Scientist: The target is an ESAT-6-like protein from Actinomycetota.

Target sequence: MSMYGANPEQLARLGTTLKQQMETINSLMGTVTSVLGGTTWVGPARDQFEGDWNSTFRSALNRLSQAFEAAGQDCVLRSQDLQRVMGAR

Starting binder: PSPEELKELLRELPEARAELKEIIRLVKAYIKAAAAAAAGGHGGGAPPPDESKFIRMLRLLASLLKRYYEIIRILMEIIEEEEEEEEEEEEEEQ

This is the structural model for those sequences.
């Protein structure tokens, strides 16, 4: 284990945890969109909130969500590859 | 990746997710309160109700982003270590 760093089970757990993070980030972004669109709220305060959200947070969260999905998929694929080499001979 | 780095990520990610769920709850509450105040006859120009909760929400979001940037930095180190270790494993069966 220490000679390799992570074993296949640890890589699979990390991959799953990273994808859960991606899903929760997407849930936040979807929740803001849904509540903002489903609530009758008009005026400059609403426009400012939506502007601050989009300019500061949504794009950063979307990039992080994509990064977590990609890293999670990489961990899962590496775990599967190690299992084929080590276990399924 | 090292066992220490993996343990750190497995601890940090659930904590960040818990903060994210709290932020989801606060955003929903804030938007609904602001909409109710606007419908109550205050046209534009009026600040949102409970401005301290809005500022608190923004501070939580900013703190969350800082935490995520640290997590990404650790992930990049892990990926580089995995690539180096793959090259060494090919010769173990001699």
């Amino acid at each position: 284990m220490s000679m390799y760093g992570a074993n296949p089970e640890q890589l699979a757990r990390l991959g799953t945890t990273l994808k859960q993070q991606m899903e929760t980030i997407n849930s936040l972004m979807g929740t803001v969109t849904s509540v903002l669109g489903g609530t009758t709220w008009v005026g400059p305060a609403r426009d400012q909130f939506e502007g601050d959200w989009n300019s500061t947070f949504r794009s950063a969260l979307n990039r992080l969500s994509q990064a977590f999905e990609a890293a999670g998929q990489d961990c899962v694929l590496r775990s599967q590859d190690l299992q084929r080499v080590m276990g399924a001979r | 990746p090292s066992p220490e780095e993996l343990k750190e990520l497995l601890r940090e990610l659930p904590e960040a997710r818990a903060e994210l769920k709290e932020i989801i709850r606060l955003v929903k509450a804030y938007i609904k309160a602001a909409a109710a105040a606007a419908a109550g006859g205050h046209g534009g120009g009026a600040p949102p109700p409970d401005e301290s909760k809005f500022i608190r929400m923004l501070r939580l979001l900013a703190s969350l982003l800082k935490r995520y940037y640290e997590i990404i930095r650790i992930l990049m180190e892990i990926i580089e270590e995995e690539e180096e270790e793959e090259e060494e494993e090919e010769e173990e069966e001699q």

Colleague: Every structure and binding outcome here is a prediction, with no affinity measurements behind it.

Scientist: Binder L20 lies against target T24, I25 and L28, and binder L61 against target F57. Does L20K/L61A bind more tightly than the starting binder?

Colleague: No, far less tightly by prediction, with no reliable pose. Burying a charge and shrinking a hydrophobic contact could both contribute.

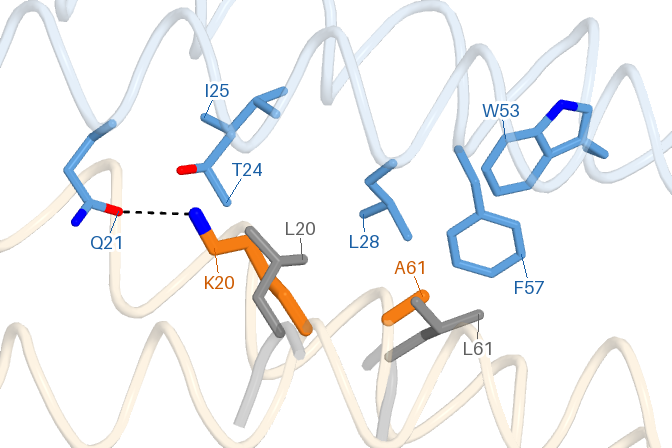
L20K/L61A near target I25, L28 and F57, with old side chains gray, new ones orange and target residues blue. Dashes in these pictures mark polar contacts in a single prediction; some don't hold up in repeat predictions, and the text doesn't count them.

Scientist: Binder L10 grazes target R13, L14 and T17, binder L13 meets target T17, L18 and Q21, and binder L58 meets target F57. Does L10M/L13Q/L58F improve binding?

Colleague: No, predicted binding is worse, and the pose is uncertain. A polar glutamine may suit target L18 poorly, but the mutations aren't separated.

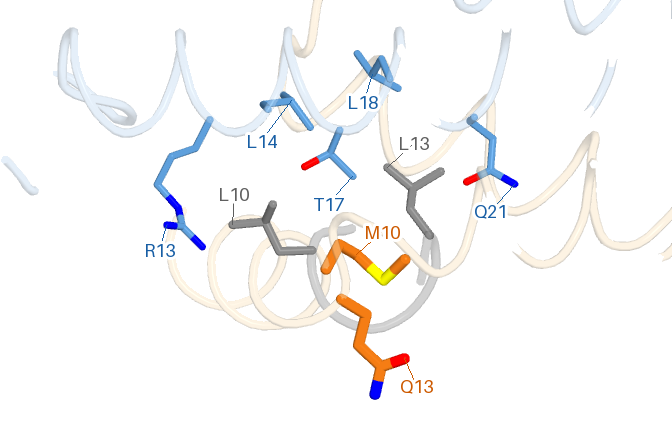
L10M and L13Q overlaid on the parent pose, near target L14, T17 and L18.

Scientist: Binder P1 has no steady contact, and binder G45 only brushes target P44. What happens with P1F/G45L?

Colleague: Predicted binding deteriorates, with no dependable pose. The contacts don't explain why.

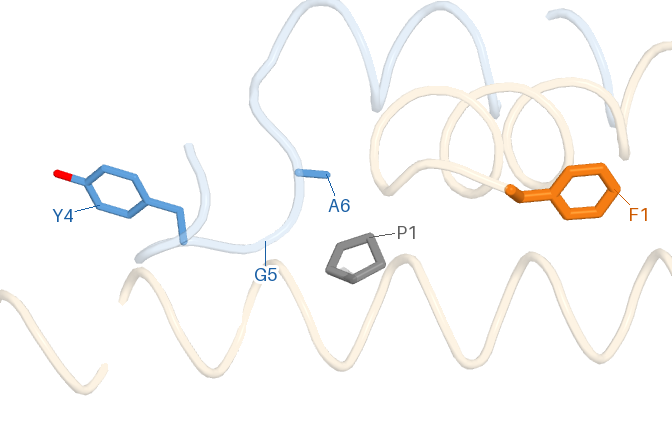
P1F overlaid on the parent pose, near target Y4, G5 and A6.

Scientist: Binder Y68 hydrogen-bonds to target Q21 and packs against target I25, L64 and F68. Is Y68D a tighter binder?

Colleague: No, it is predicted to be weaker, and its placement is uncertain. A charged carboxylate probably sits badly among those hydrophobic residues.

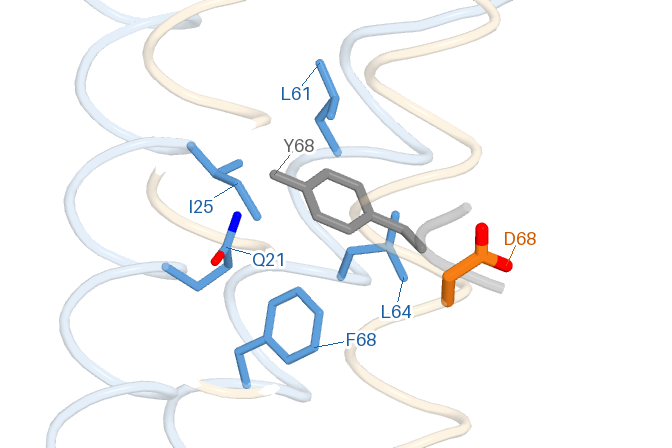
Y68D overlaid on the parent pose, near target Q21, L64 and F68.

Scientist: Binder K21 just grazes target T24. Does K21S help?

Colleague: The prediction is probably worse, without a trustworthy pose. So light a contact offers little explanation.

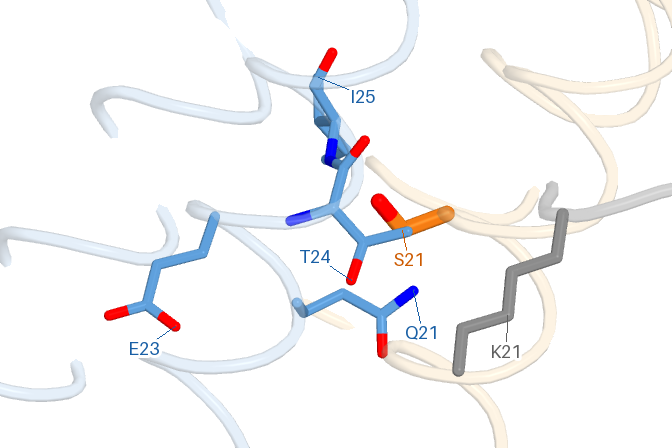
K21S overlaid on the parent pose, near target E23 and T24.

Scientist: What about L13I/K32L/L61A? Binder L13 touches target T17, L18 and Q21, while binder K32 and L61 touch target V35 and F57, respectively.

Colleague: Predicted binding falls sharply, and no pose is reliable. L61A recurs in a large loss, which makes it a suspect, though it never appears alone.

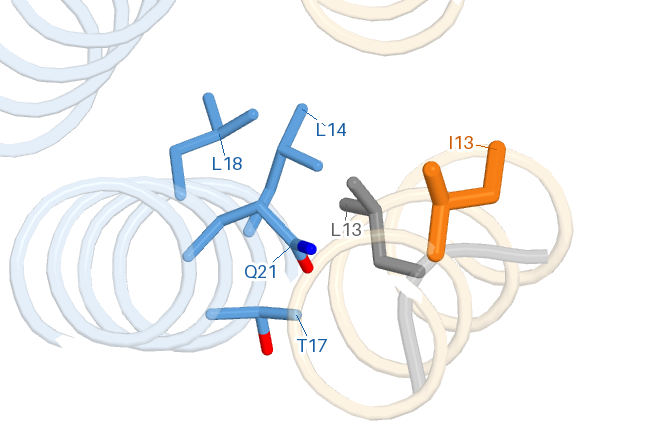
L13I overlaid on the parent pose, near target T17, L18 and Q21.

Scientist: Binder L20 covers target T24, I25 and L28, and binder V27 meets target V32. Does L20I/V27M bind more tightly?

Colleague: No, much less tightly in the prediction, with no clear pose. Both stay hydrophobic, so altered branching or added length may spoil the fit.

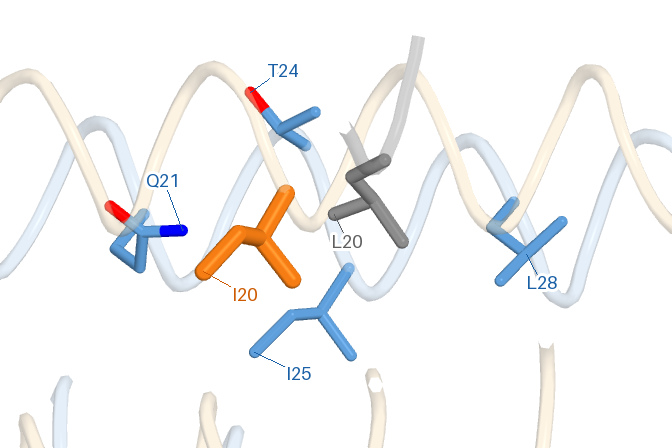
L20I overlaid on the parent pose, near target T24, I25 and L28.

Scientist: Does L20A, at that same patch, improve binding?

Colleague: No, predicted binding stays about the same, so the parent sequence keeps leucine. The alanine only brushes target T24, but the pose shifts. Binder V27 gains target T31 and V35, and binder E51 gains target A45, perhaps compensating.

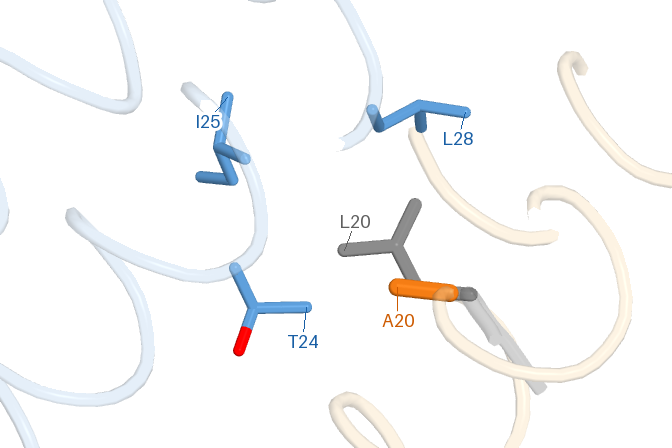
L20A near target T24, I25 and L28.

Scientist: Binder L6 rests on target Q10 and L14. What happens with L6I?

Colleague: Predicted binding improves, and L6I enters the parent sequence. Isoleucine keeps those contacts and adds target A6, so its branched shape seems to fit this end of the site better.

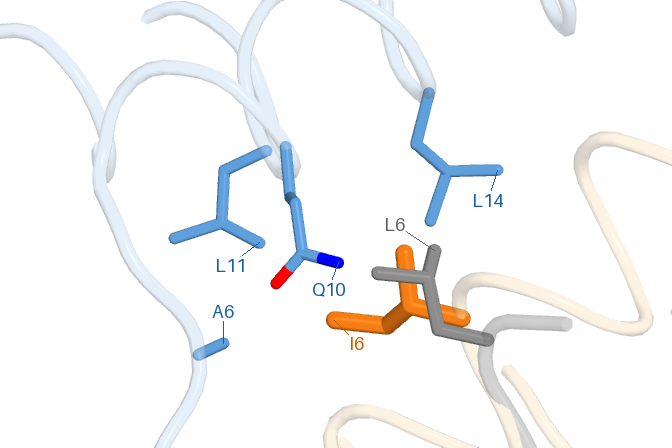
L6I near target A6, Q10 and L14.

Scientist: Binder K7 skims target Q10, and binder F54 lies on target F49. Does K7E/F54R bind more tightly?

Colleague: Yes, by prediction, and both carry forward. Binder E7 hydrogen-bonds to target Q10 and forms a salt bridge with target R13. Binder R54 packs against target Q48 and F49 and pairs with target D52. Complementary charges plausibly help, though neither mutation can take sole credit.

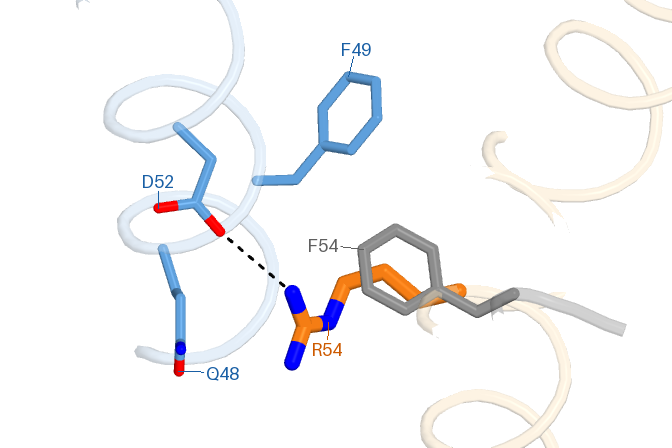
F54R near target Q48, F49 and D52.

Scientist: Binder A62 grazes target F57, and binder L75 now touches target L18 and F68. Does A62L/L75I help?

Colleague: No, predicted binding is far worse, in a different pose. Binder I75 keeps those partners, while binder L62 has no steady contact. The extra bulk may disturb how the helix sits.

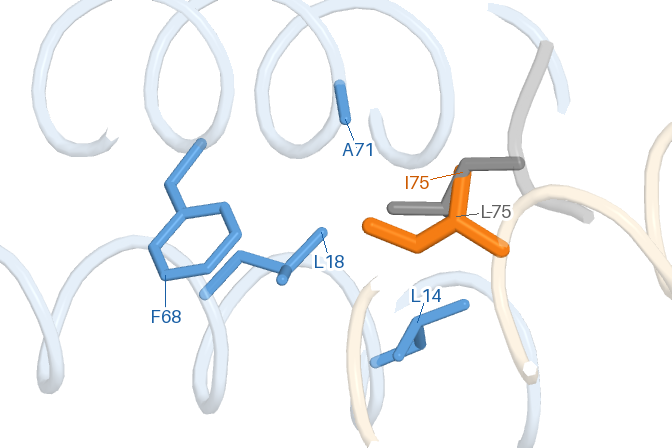
L75I near target L18 and F68.

Scientist: Binder L13 meets target T17, L18 and Q21, with a backbone hydrogen bond to the last. Binder I23 has no steady partner. What does L13F/I23L do?

Colleague: Predicted binding deteriorates greatly. Binder F13 additionally reaches target F68, and binder L23 brushes target L28. However, binder R17 loses its packing on target Q20 and T24, and binder I24 loses target S27. The ring may push that stretch of helix away.

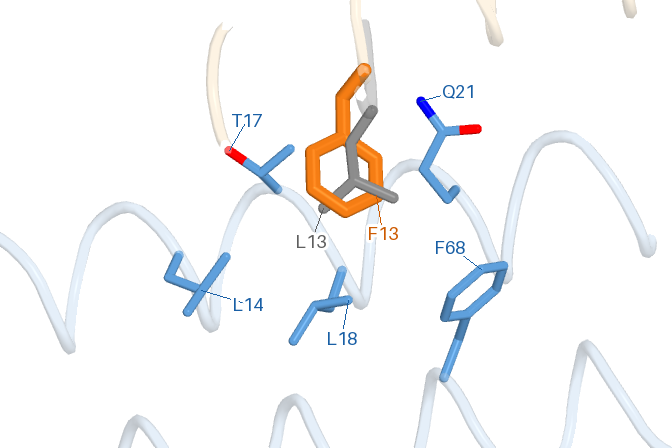
L13F near target L18, Q21 and F68.

Scientist: Binder K21 grazes target T24, binder L75 meets target L18 and F68, and binder E82 forms a salt bridge with target R78. Is K21D/L75I/E82R tighter?

Colleague: No, it is predicted to bind less tightly. Positions 21 and 75 keep their contacts, and binder R82 pairs with target D74 instead. It also lies against target R78, where like charges may repel, but the cause isn't isolated.

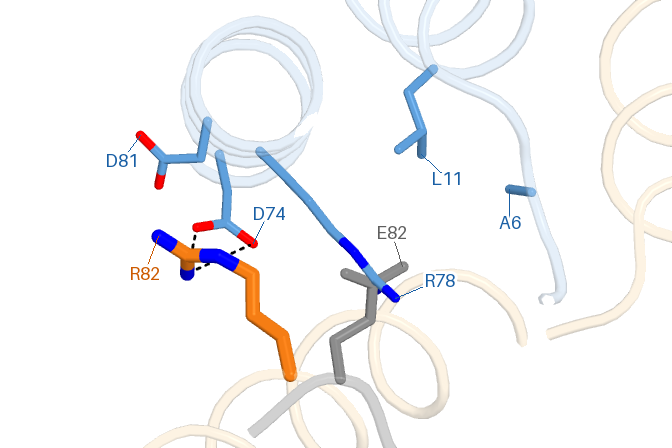
E82R near target D74 and R78.

Scientist: Binder L20 covers target T24, I25 and L28, and binder M57 touches target F49. Binder Y68 bonds to target Q21 beside target I25, L64 and F68. Does L20A/M57D/Y68Q improve binding?

Colleague: No, the prediction is far worse, with no settled pose. L20A alone is neutral in an earlier parent sequence, so I suspect the others, particularly a charge against target F49.

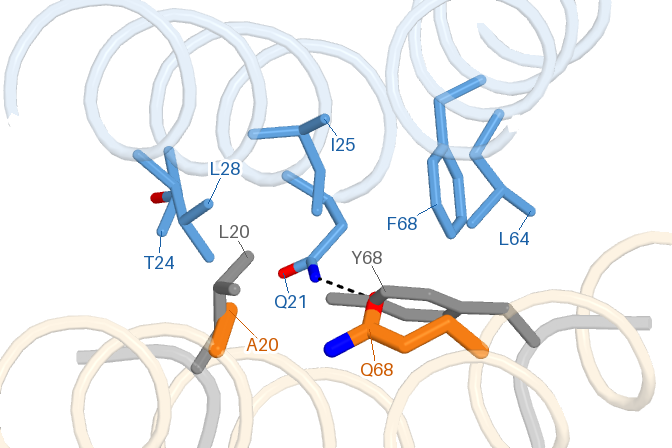
L20A and Y68Q near target Q21, I25, L28 and F68.

Scientist: Binder A16 brushes target Q21, binder R54 pairs with target D52, and binder L58 rests on target F57. What happens with A16T/R54E/L58I?

Colleague: Predicted binding drops steeply. Binder T16 gains a hydrogen bond to target Q21, but binder E54 has no steady contact, and binder I58 only skims target F57. Binder L61 also loses target W53. Repulsion from target D52 and looser aromatic packing could both matter.

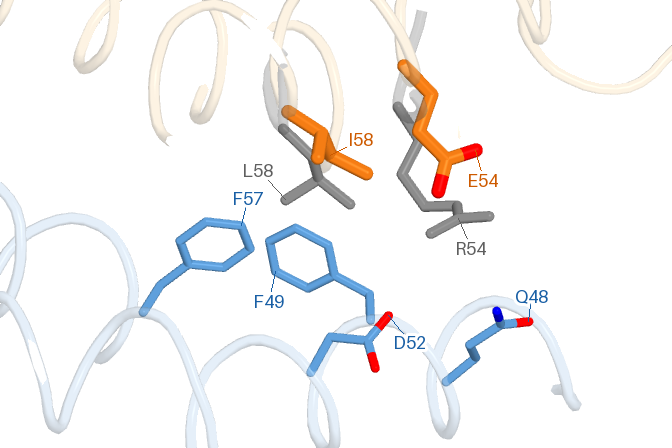
R54E/L58I near target F49, D52 and F57.

Scientist: Binder L13 sits on target T17, L18 and Q21, binder R54 on target Q48, F49 and D52, and binder L61 on target W53 and F57. Is L13M/R54D/L61M tighter?

Colleague: No, far weaker by prediction, with no reliable pose. Again an acid replaces the partner of target D52, though the flexible methionines may contribute.

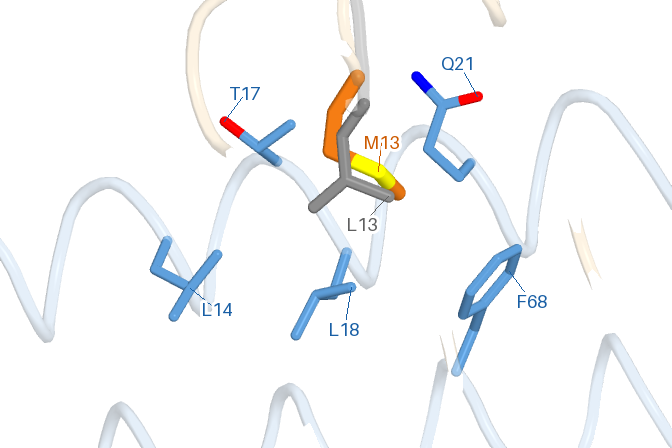
L13M near target T17, L18 and Q21.

Scientist: Binder L9 touches target L14, and binder I24 touches target S27, L28 and T31. Does L9M/I24F help?

Colleague: No, predicted binding is much worse, and the pose changes. Binder M9 lands on target Q66, and binder F24 has no steady partner. The ring may be too large for the original fit.

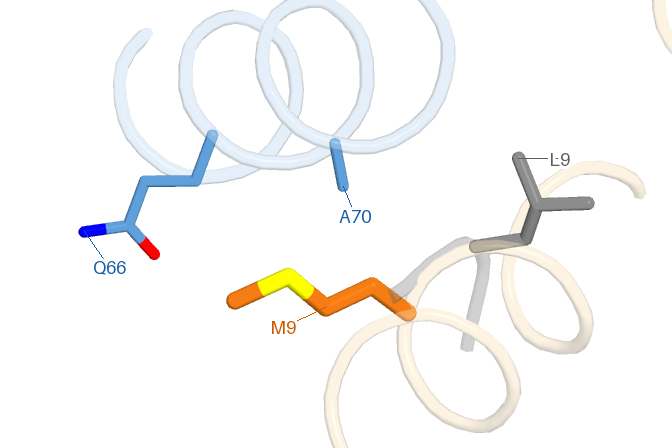
L9M near target Q66 and A70, with the old binder overlaid on the new pose.

Scientist: Binder S2 has no steady contact, and binder I79 grazes target D74. What happens with S2L/I79L?

Colleague: Predicted binding improves, and both join the parent sequence. Binder L2 packs against target G5 and A6. Binder L79 meets target A71 and R78, with a backbone hydrogen bond to the latter. Together they probably extend the packing at this end of the site.

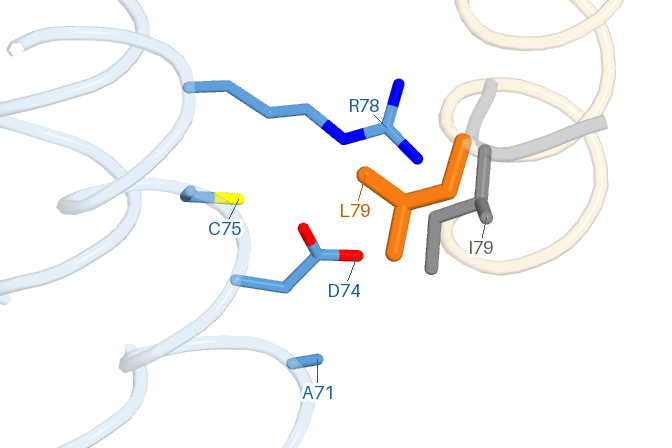
I79L near target A71, D74 and R78.

Scientist: Binder P3 touches target G5 and has a backbone hydrogen bond to target Q10. Binder Y68 bonds to target Q21 and meets target I25, L64 and F68, while binder Y69 meets target L64. Is P3A/Y68N/Y69I tighter?

Colleague: Yes, by prediction, and all three are kept. Binder A3 retains the backbone bond, and binder I69 still meets target L64. Binder N68 keeps the bond to target Q21 and touches target L64 and F68. The ring at 68 thus seems dispensable, and neutral asparagine may fit where aspartate doesn't, but no single mutation earns the credit.

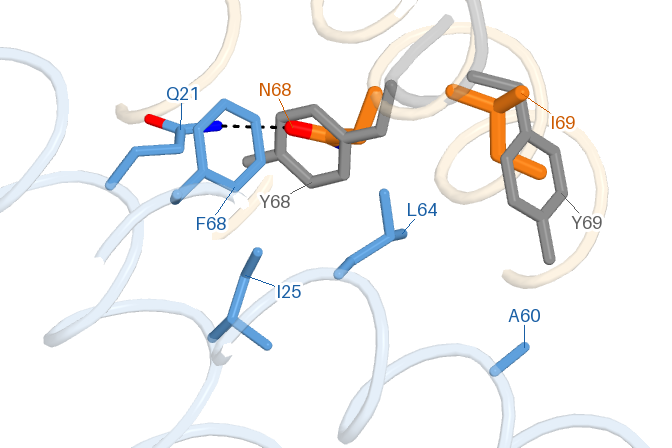
Y68N/Y69I near target Q21, L64 and F68.

Scientist: Which candidate is best overall?

Colleague: That last one, with S2L/P3A/L6I/K7E/F54R/Y68N/Y69I/I79L. It is predicted to bind far better than the starting binder, with a confidently modelled interface.

Final binder: PLAEEIEELLRELPEARAELKEIIRLVKAYIKAAAAAAAGGHGGGAPPPDESKRIRMLRLLASLLKRNIEIIRILMEILEEEEEEEEEEEEEEQ

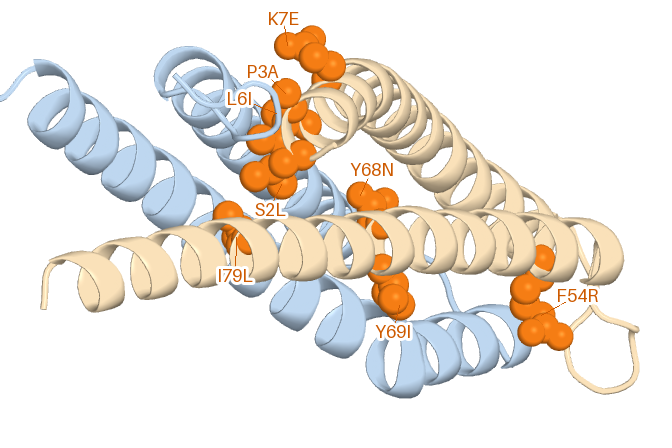
The final complex, with the target pale blue, the binder pale orange and side chains differing from the start as orange spheres.

Scientist: What does this target want from a binder?

Colleague: The predictions favor two helices with closely fitted hydrophobic faces. Binder L2, I6, L9 and L13 cover the target from G5 to Q21. Binder I24, V27, Y30 and I31 continue along target L28, V32, W41 and F49. Binder L58, L61 and L65 cover target F57 and its neighbors, while binder I69, I72 and L75 meet target L64, F68 and L18.

Around that core, they favor acids at binder 7, 82 and 83 for target R13 and R78, arginine at binder 54 for target D52, and a neutral hydrogen-bonding side chain at binder 68 for target Q21.

They disfavor aspartate at binder 68. On the weaker evidence of combined mutations, they also disfavor acids at binder 54, charges at 20 or 57, alanine at 61, and extra bulk at 13, 24 or 62.